Substitutions in a minibinder against the acyl carrier protein MbtL

The starting design was a helical minibinder of 86 residues, modelled against a largely helical face of MbtL, an acyl carrier protein from Actinomycetes.

Target sequence: MASSSSAVTSALQSILRDDLNVDMTRVTPEARLIDDVGLDSVAFAVGMVAIEERLGVALSEEELLTCDTVGDVDAAIAAKTP

Starting design: SLIEKFFKYVRKKMKKIKASKEEEEIFEEAKKIAEEEFKKHGSLMKAIVILLVKSENFLKLYSRLRPYGQFSITKEEAEELLKKLQ

In silico complex, binder last:
């Protein structure tokens, strides 16, 4: 039960670390994608492609761009996963 | 609008580096290209990636604006990304 609900999934961590070269010390579920992590539109495009290729989840641009925090992205992925 | 936010971000970075008149002209041309591509495709992400592919001058400017950023992209990488966005 412990803090798993407050942790970023290992899948999303891998994408942020490996595809986007994000400073992982900035990554928590509450971290804001733009203001805290520092992603821009190009980074969002890379992330969208990586999520589809690595996880088989096709998030639309609208779905991804309405996410504010890292946790929002995990939730959007979960919503698309059976 | 998201395209306005992107170019506002780029302009802020250009001011930090005291961009030249040539770089200001590159910015204005890039903005026109991106706006046309956004109108055509309805996608900010696709429009910006197409811009990076179409304008080597803007790609170089963009790379200068992010010299210590955690993320950067080459023309070849932008071309590959565009294929994946299709």

Binder Met45 lay among target Phe44, Ala45, Met48, Glu61 and Leu65, while binder Phe71 and Leu81 covered a nonpolar stretch that included target Val42, Val46 and Val49. Three acidic target residues bordered this surface: Asp40 paired with binder Tyr62 and Arg66, Glu53 with binder Lys84, and Glu61 with binder Ser43 and the backbone just after it. All structures and effects described here were predicted, and none rests on a binding measurement. Each trial was compared with the template, meaning the best design up to that point.

Trial 1. Y62Q, in binder helix 4, was predicted to be deleterious. Tyr62 had hydrogen-bonded to target Asp40 and rested against Val42. Glutamine can form hydrogen bonds but lacks the ring, which may have mattered in this template; the variant could not be placed reliably on the target.

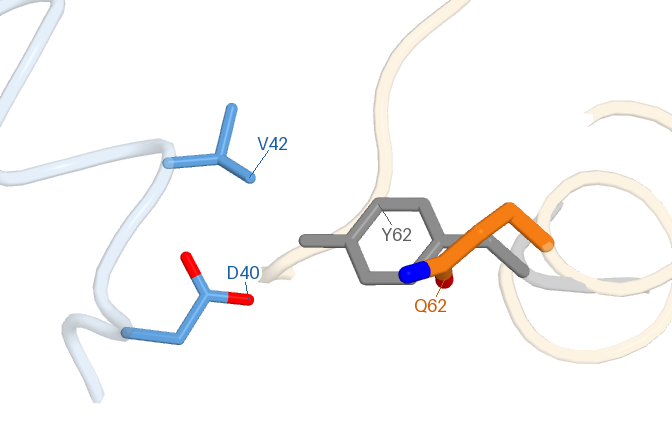
Y62Q overlaid on the earlier pose, with the old side chain in gray, the new one in orange and target Asp40 and Val42 in blue. In every panel, a dashed line is a polar contact in that particular model; the text goes by what most predictions agree on, which may be fewer bonds.

Trial 2. L52I, in helix 3, gave a predicted loss. Leu52 had packed against target Val42, and the variant's binding mode was uncertain. Isoleucine is equally nonpolar but branches closer to the backbone, so shape was a likelier cause than polarity.

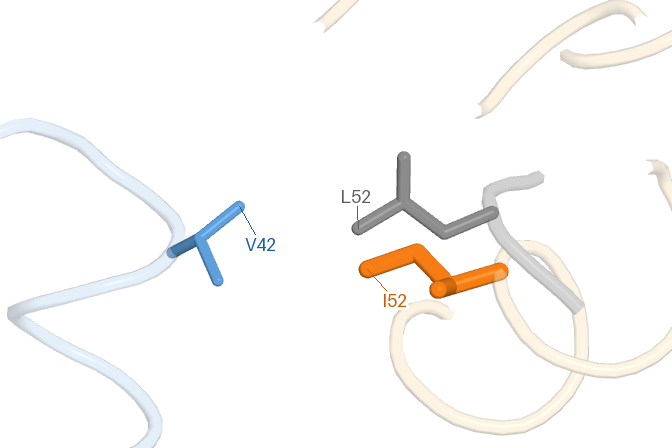
L52I beside target Val42.

Trial 3. F6I, in helix 1, was predicted to destabilize the complex. Phe6 had only grazed target Ser41, and no dependable arrangement emerged with isoleucine. So slight a contact did not explain the loss.

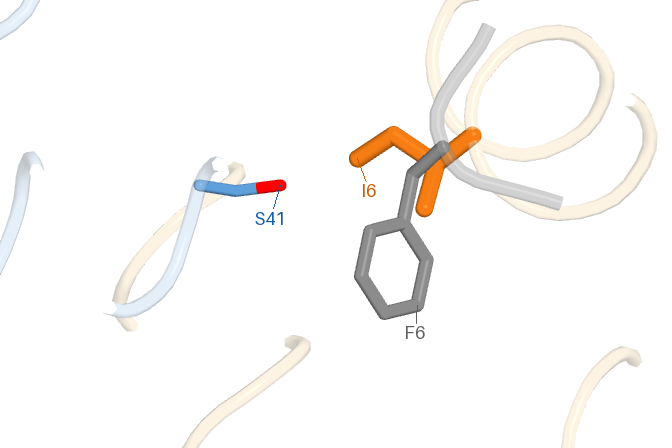
F6I near target Ser41, with the variant overlaid on the earlier pose.

Trial 4. L2R+K84R was predicted to be neutral and was not retained. In helix 1, Arg2 kept leucine's contact with target Leu65 and added a hydrogen bond to its backbone. In helix 5, Arg84 reproduced lysine's salt bridge to target Glu53 and its packing against Val49, suggesting that either long cation suited the site. Binder Leu85, however, lost contact with target Val49.

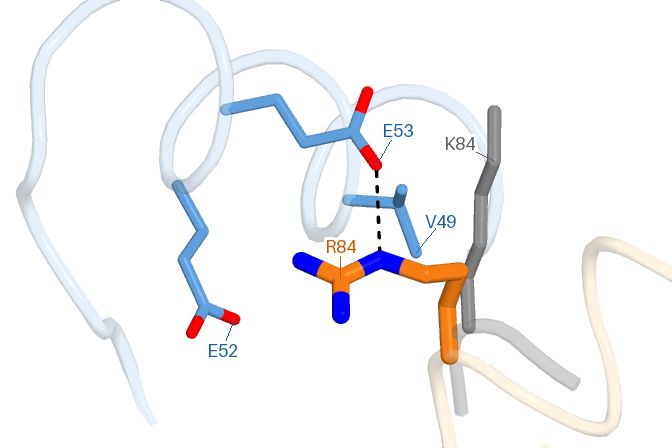
K84R with target Val49, Glu52 and Glu53.

Trial 5. S43E+M45T was predicted to be damaging. Loop residue Ser43 had hydrogen-bonded to target Glu61, and Met45 had reached from helix 3 into the nonpolar patch beside it. The variant had no well-defined placement. Glutamate may have repelled Glu61, and threonine may have been too short for the patch, but the two effects could not be separated.

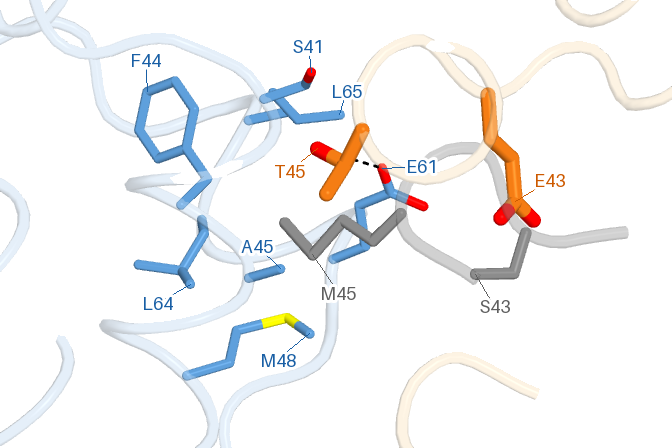
S43E+M45T with target residues including Phe44, Met48, Glu61 and Leu65.

Trial 6. I73G was predicted to be tolerated, leaving the template unchanged. Loop residue Ile73 had brushed target Val42, whereas glycine made no lasting contact. Binder Arg66 lost its salt bridge and Phe71 its packing against target Leu20 and Val46. New contacts from binder Gln70 to target Leu20 and from binder Leu85 to target Ala45 may have compensated.

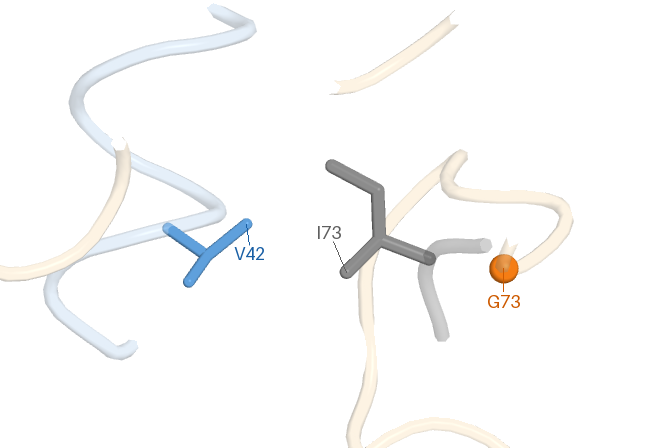
I73G near target Val42.

Trial 7. The Y62K variant was predicted to bind more weakly. Lysine could in principle have paired with target Asp40, but no reliable complex was obtained. In this template, a complementary charge apparently did not replace tyrosine's hydrogen bond and its packing against target Val42.

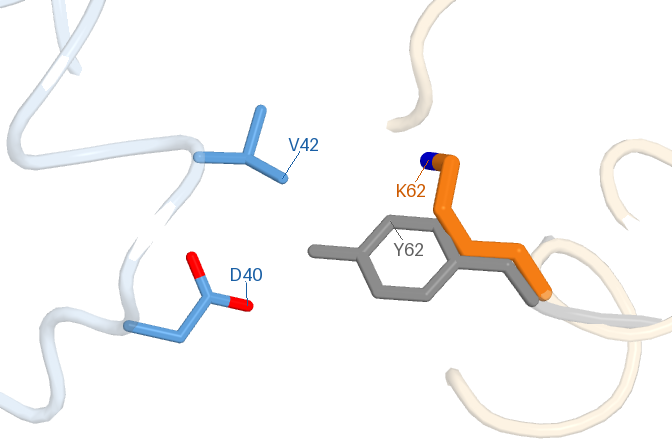
Y62K overlaid on the earlier pose, with target Asp40 and Val42.

Trial 8. I73L produced a predicted loss. Isoleucine's contact with target Val42 had been marginal, and the leucine variant's position was unresolved. Since glycine had been tolerated here, poor accommodation of leucine in the loop seemed more likely than a need for isoleucine.

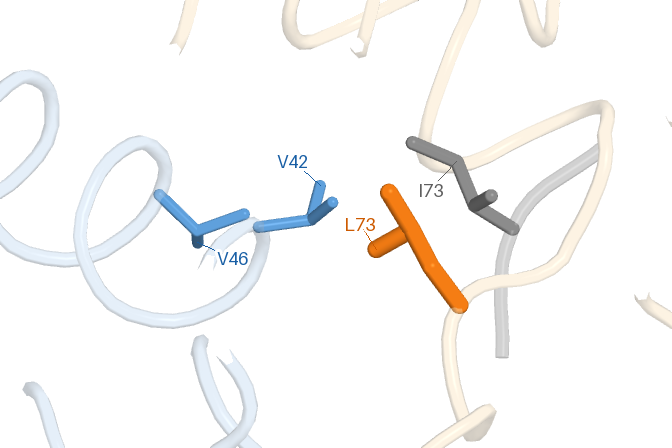
I73L with target Val42 and Val46.

Trial 9. L44F+I48L, both in helix 3, was predicted to be deleterious. Leu44 had bonded to target Glu61 through its backbone, and Ile48 had lightly touched target Val42. The variant could not be docked with confidence. Added bulk or altered branching may have disturbed the seating of the helix.

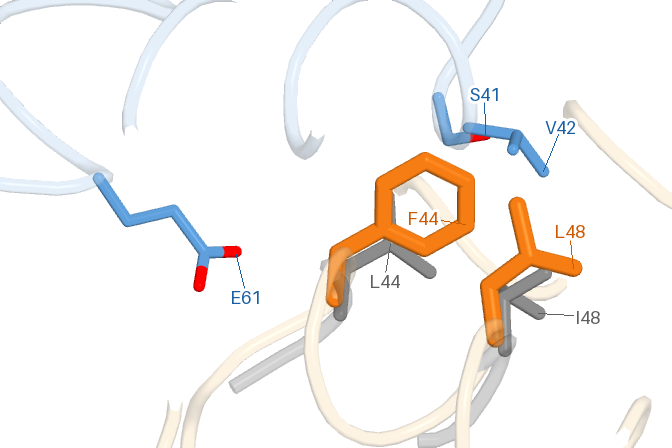
L44F+I48L overlaid on the earlier pose, with target Ser41, Val42 and Glu61.

Trial 10. L81V, in helix 5, was predicted to destabilize the complex. Leu81 had spanned target Ala45, Val46 and Val49. The shorter valine probably could not cover these small nonpolar residues as well, although its own contacts were too uncertain to assign.

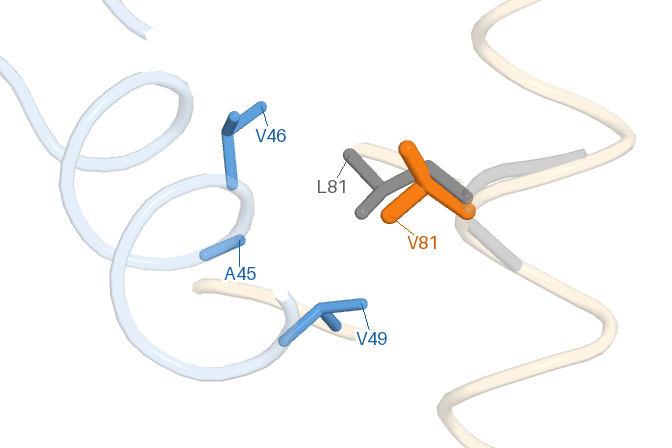
L81V overlaid on the earlier pose, facing target Ala45, Val46 and Val49.

Trial 11. Q70N was predicted to be neutral and was not carried forward. Loop residue Gln70 had lain against target Asn21, Val22 and Asp23, hydrogen-bonding to the Asp23 backbone. The shorter asparagine kept none of these contacts, while binder Leu85 gained one with target Ala45. The glutamine's interactions therefore appeared dispensable.

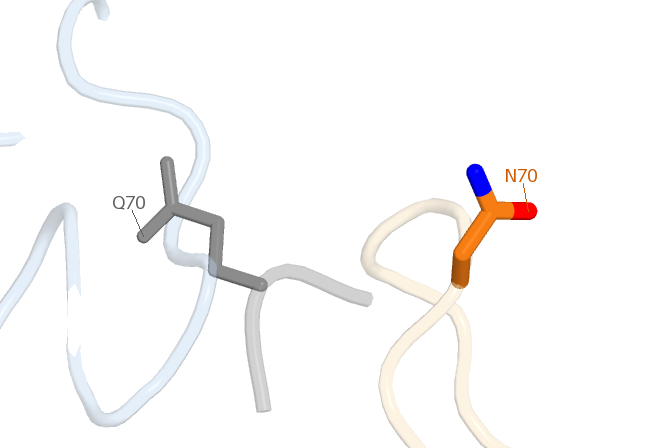
Q70N with the old binder overlaid on the new pose and no target residue near enough to draw.

Trial 12. A predicted loss followed I48R. Ile48 had made only glancing contact with target Val42, and the variant found no settled orientation. A long, charged side chain may have fitted poorly in a space suited to isoleucine, despite the nearby target Asp40.

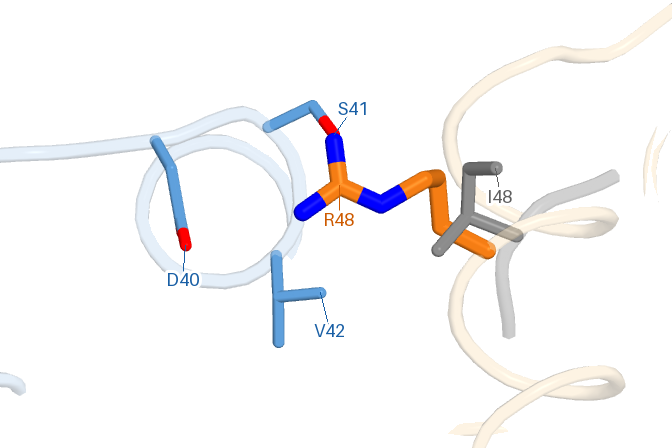
I48R with target Asp40, Ser41 and Val42.

Trial 13. L44F+V49I was predicted to be damaging. Both substitutions enlarged helix 3 side chains, one at the backbone bond to target Glu61 and the other just touching target Ala45. No trustworthy placement resulted. The shared loss with trial 9 cast suspicion on Phe44, but that substitution was never tested alone.

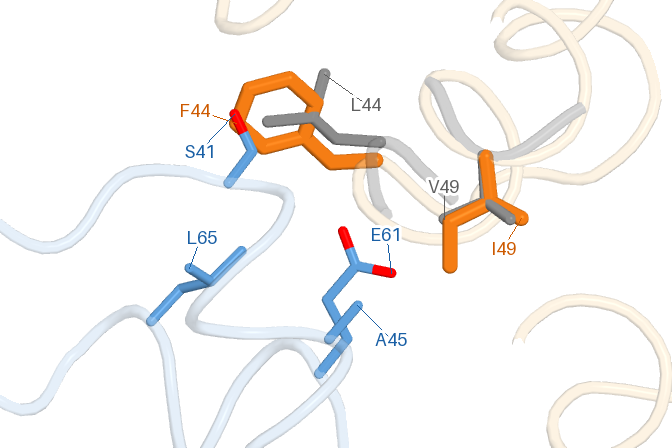
L44F+V49I overlaid on the earlier pose, with target Ser41, Ala45, Glu61 and Leu65.

Trial 14. With R66L, in helix 4, the design was predicted to bind more weakly. Arg66 had formed a salt bridge with target Asp40, and the variant's binding mode was unclear. Either losing the charge pair or placing a nonpolar group near the carboxylate could have been responsible.

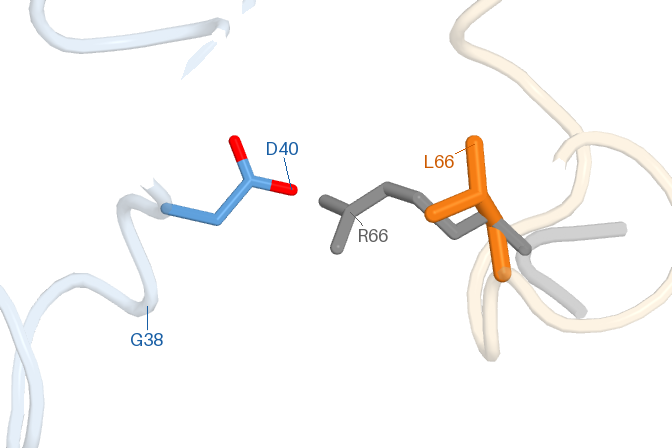
R66L overlaid on the earlier pose, with target Gly38 and Asp40.

Trial 15. F6N+R66S was predicted to be beneficial and became the template. Asn6 hydrogen-bonded to target Ser41, which phenylalanine had merely grazed, while Ser66 gave up the salt bridge to target Asp40 and made no persistent contact. The new bond was a plausible contributor, but neither substitution was isolated. The salt bridge was evidently not essential in this combination, so its removal may not fully explain trial 14.

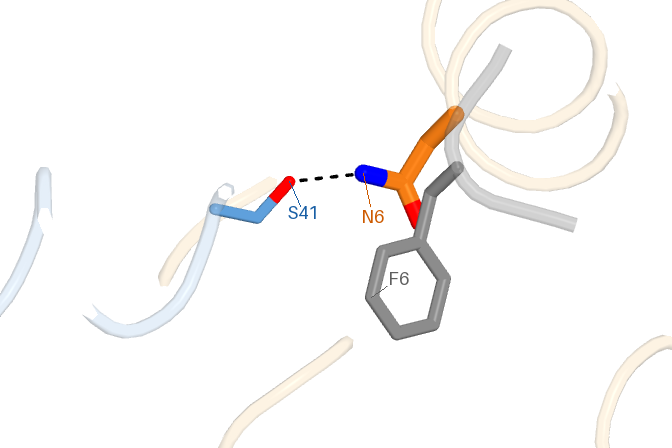
F6N beside target Ser41.

Trial 16. Y9R, in helix 1, brought a predicted gain and was carried forward. Tyr9 had made no consistent contact, whereas Arg9 packed against target Ile34, presumably helped by its length and flexibility. Binder Gln70 also came to rest against target Asp40, and the backbone of binder Phe71 hydrogen-bonded to that residue, so part of the gain may have been indirect.

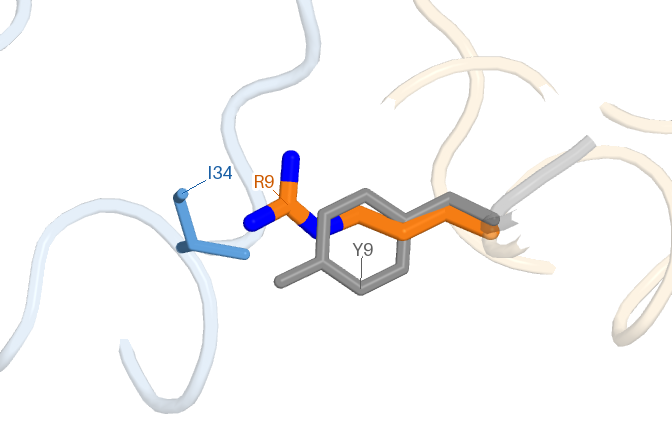
Y9R beside target Ile34.

Trial 17. Y62Q, repeated on the current template, was predicted to be tolerated and was not adopted. Gln62 only skimmed target Asp40 and Val42, both of which tyrosine had engaged. However, binder Gln70 gained a hydrogen bond to Asp40, and binder Leu52 and Ile73 packed against Val42. The contrast with trial 1 suggested that the interface had become less dependent on Tyr62.

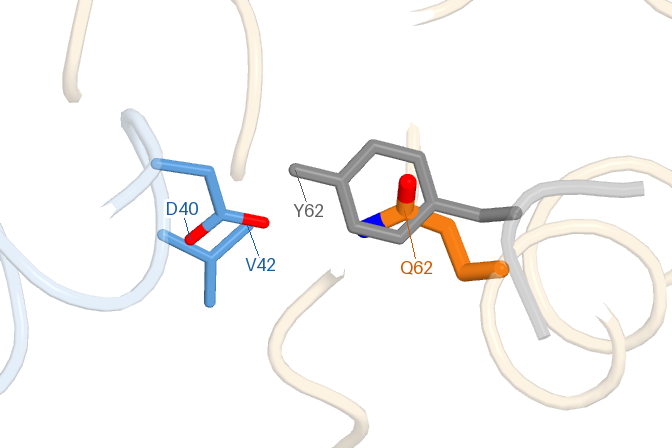
Y62Q with target Asp40 and Val42.

Trial 18. Q70A gave a large predicted gain and became the template. Gln70 had packed against target Asp40, whereas alanine scarcely reached it, so direct contacts did not explain the result. A small side chain may have let the loop and neighbouring binder Phe71 settle more favorably. The milder shortening to asparagine had been neutral, although on an earlier template.

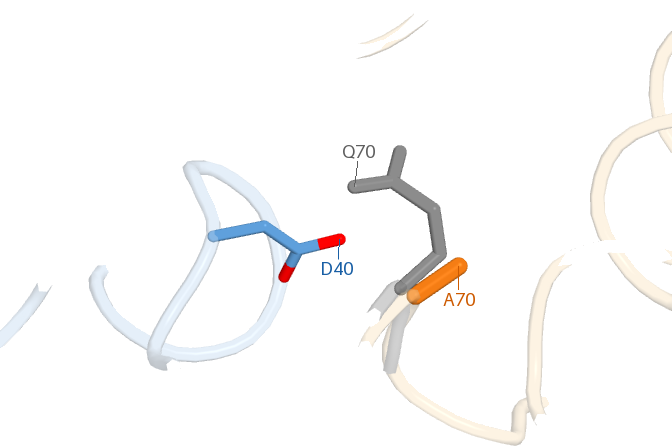
Q70A near target Asp40.

The best design overall carried F6N+Y9R+R66S+Q70A. Its interface was modelled with confidence, and it was predicted to bind far more tightly than the starting design.

Final design: SLIEKNFKRVRKKMKKIKASKEEEEIFEEAKKIAEEEFKKHGSLMKAIVILLVKSENFLKLYSRLSPYGAFSITKEEAEELLKKLQ

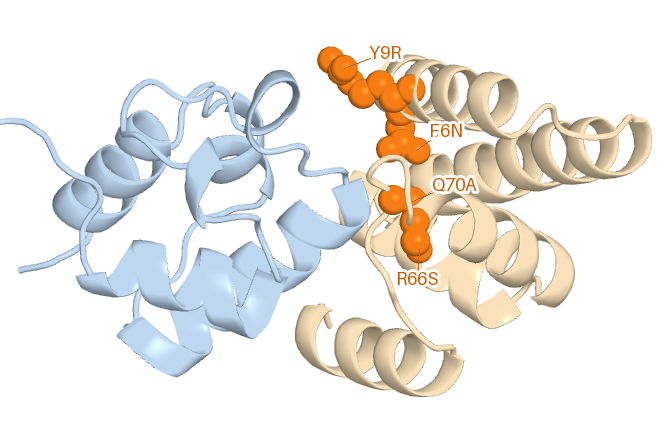
The final complex, with the target in pale blue, the binder in pale orange and the side chains that differ from the start as orange spheres.

Against MbtL, the predictions favored a nonpolar centre with enough reach to cover the target's helices: binder Met45 against target Phe44, Ala45, Met48 and Leu65; binder Phe71 against target Leu20, Val42, Ala43 and Val46; and binder Leu81 against target Ala45, Val46 and Val49. Around it, the acidic groups had polar partners. Target Glu61 was held by binder Ser43 and the backbone of residues 44 and 45, target Glu53 by lysine or arginine at binder position 84, and target Asp40 by binder Tyr62 and the Phe71 backbone.

Elsewhere on the binder, the predictions favored Asn6 together with Ser66, a long arginine at position 9 and, most strongly, a small alanine at position 70. They disfavored shortening Leu81, replacing Ser43 and Met45 with glutamate and threonine, and the tested changes in bulk or branching along helix 3, as well as Ile6, Leu66 and Leu73. Adding positive charge near target Asp40 at binder position 48 or 62 was also disfavored, and glutamine at position 62 was tolerated only after other parts of the interface had changed.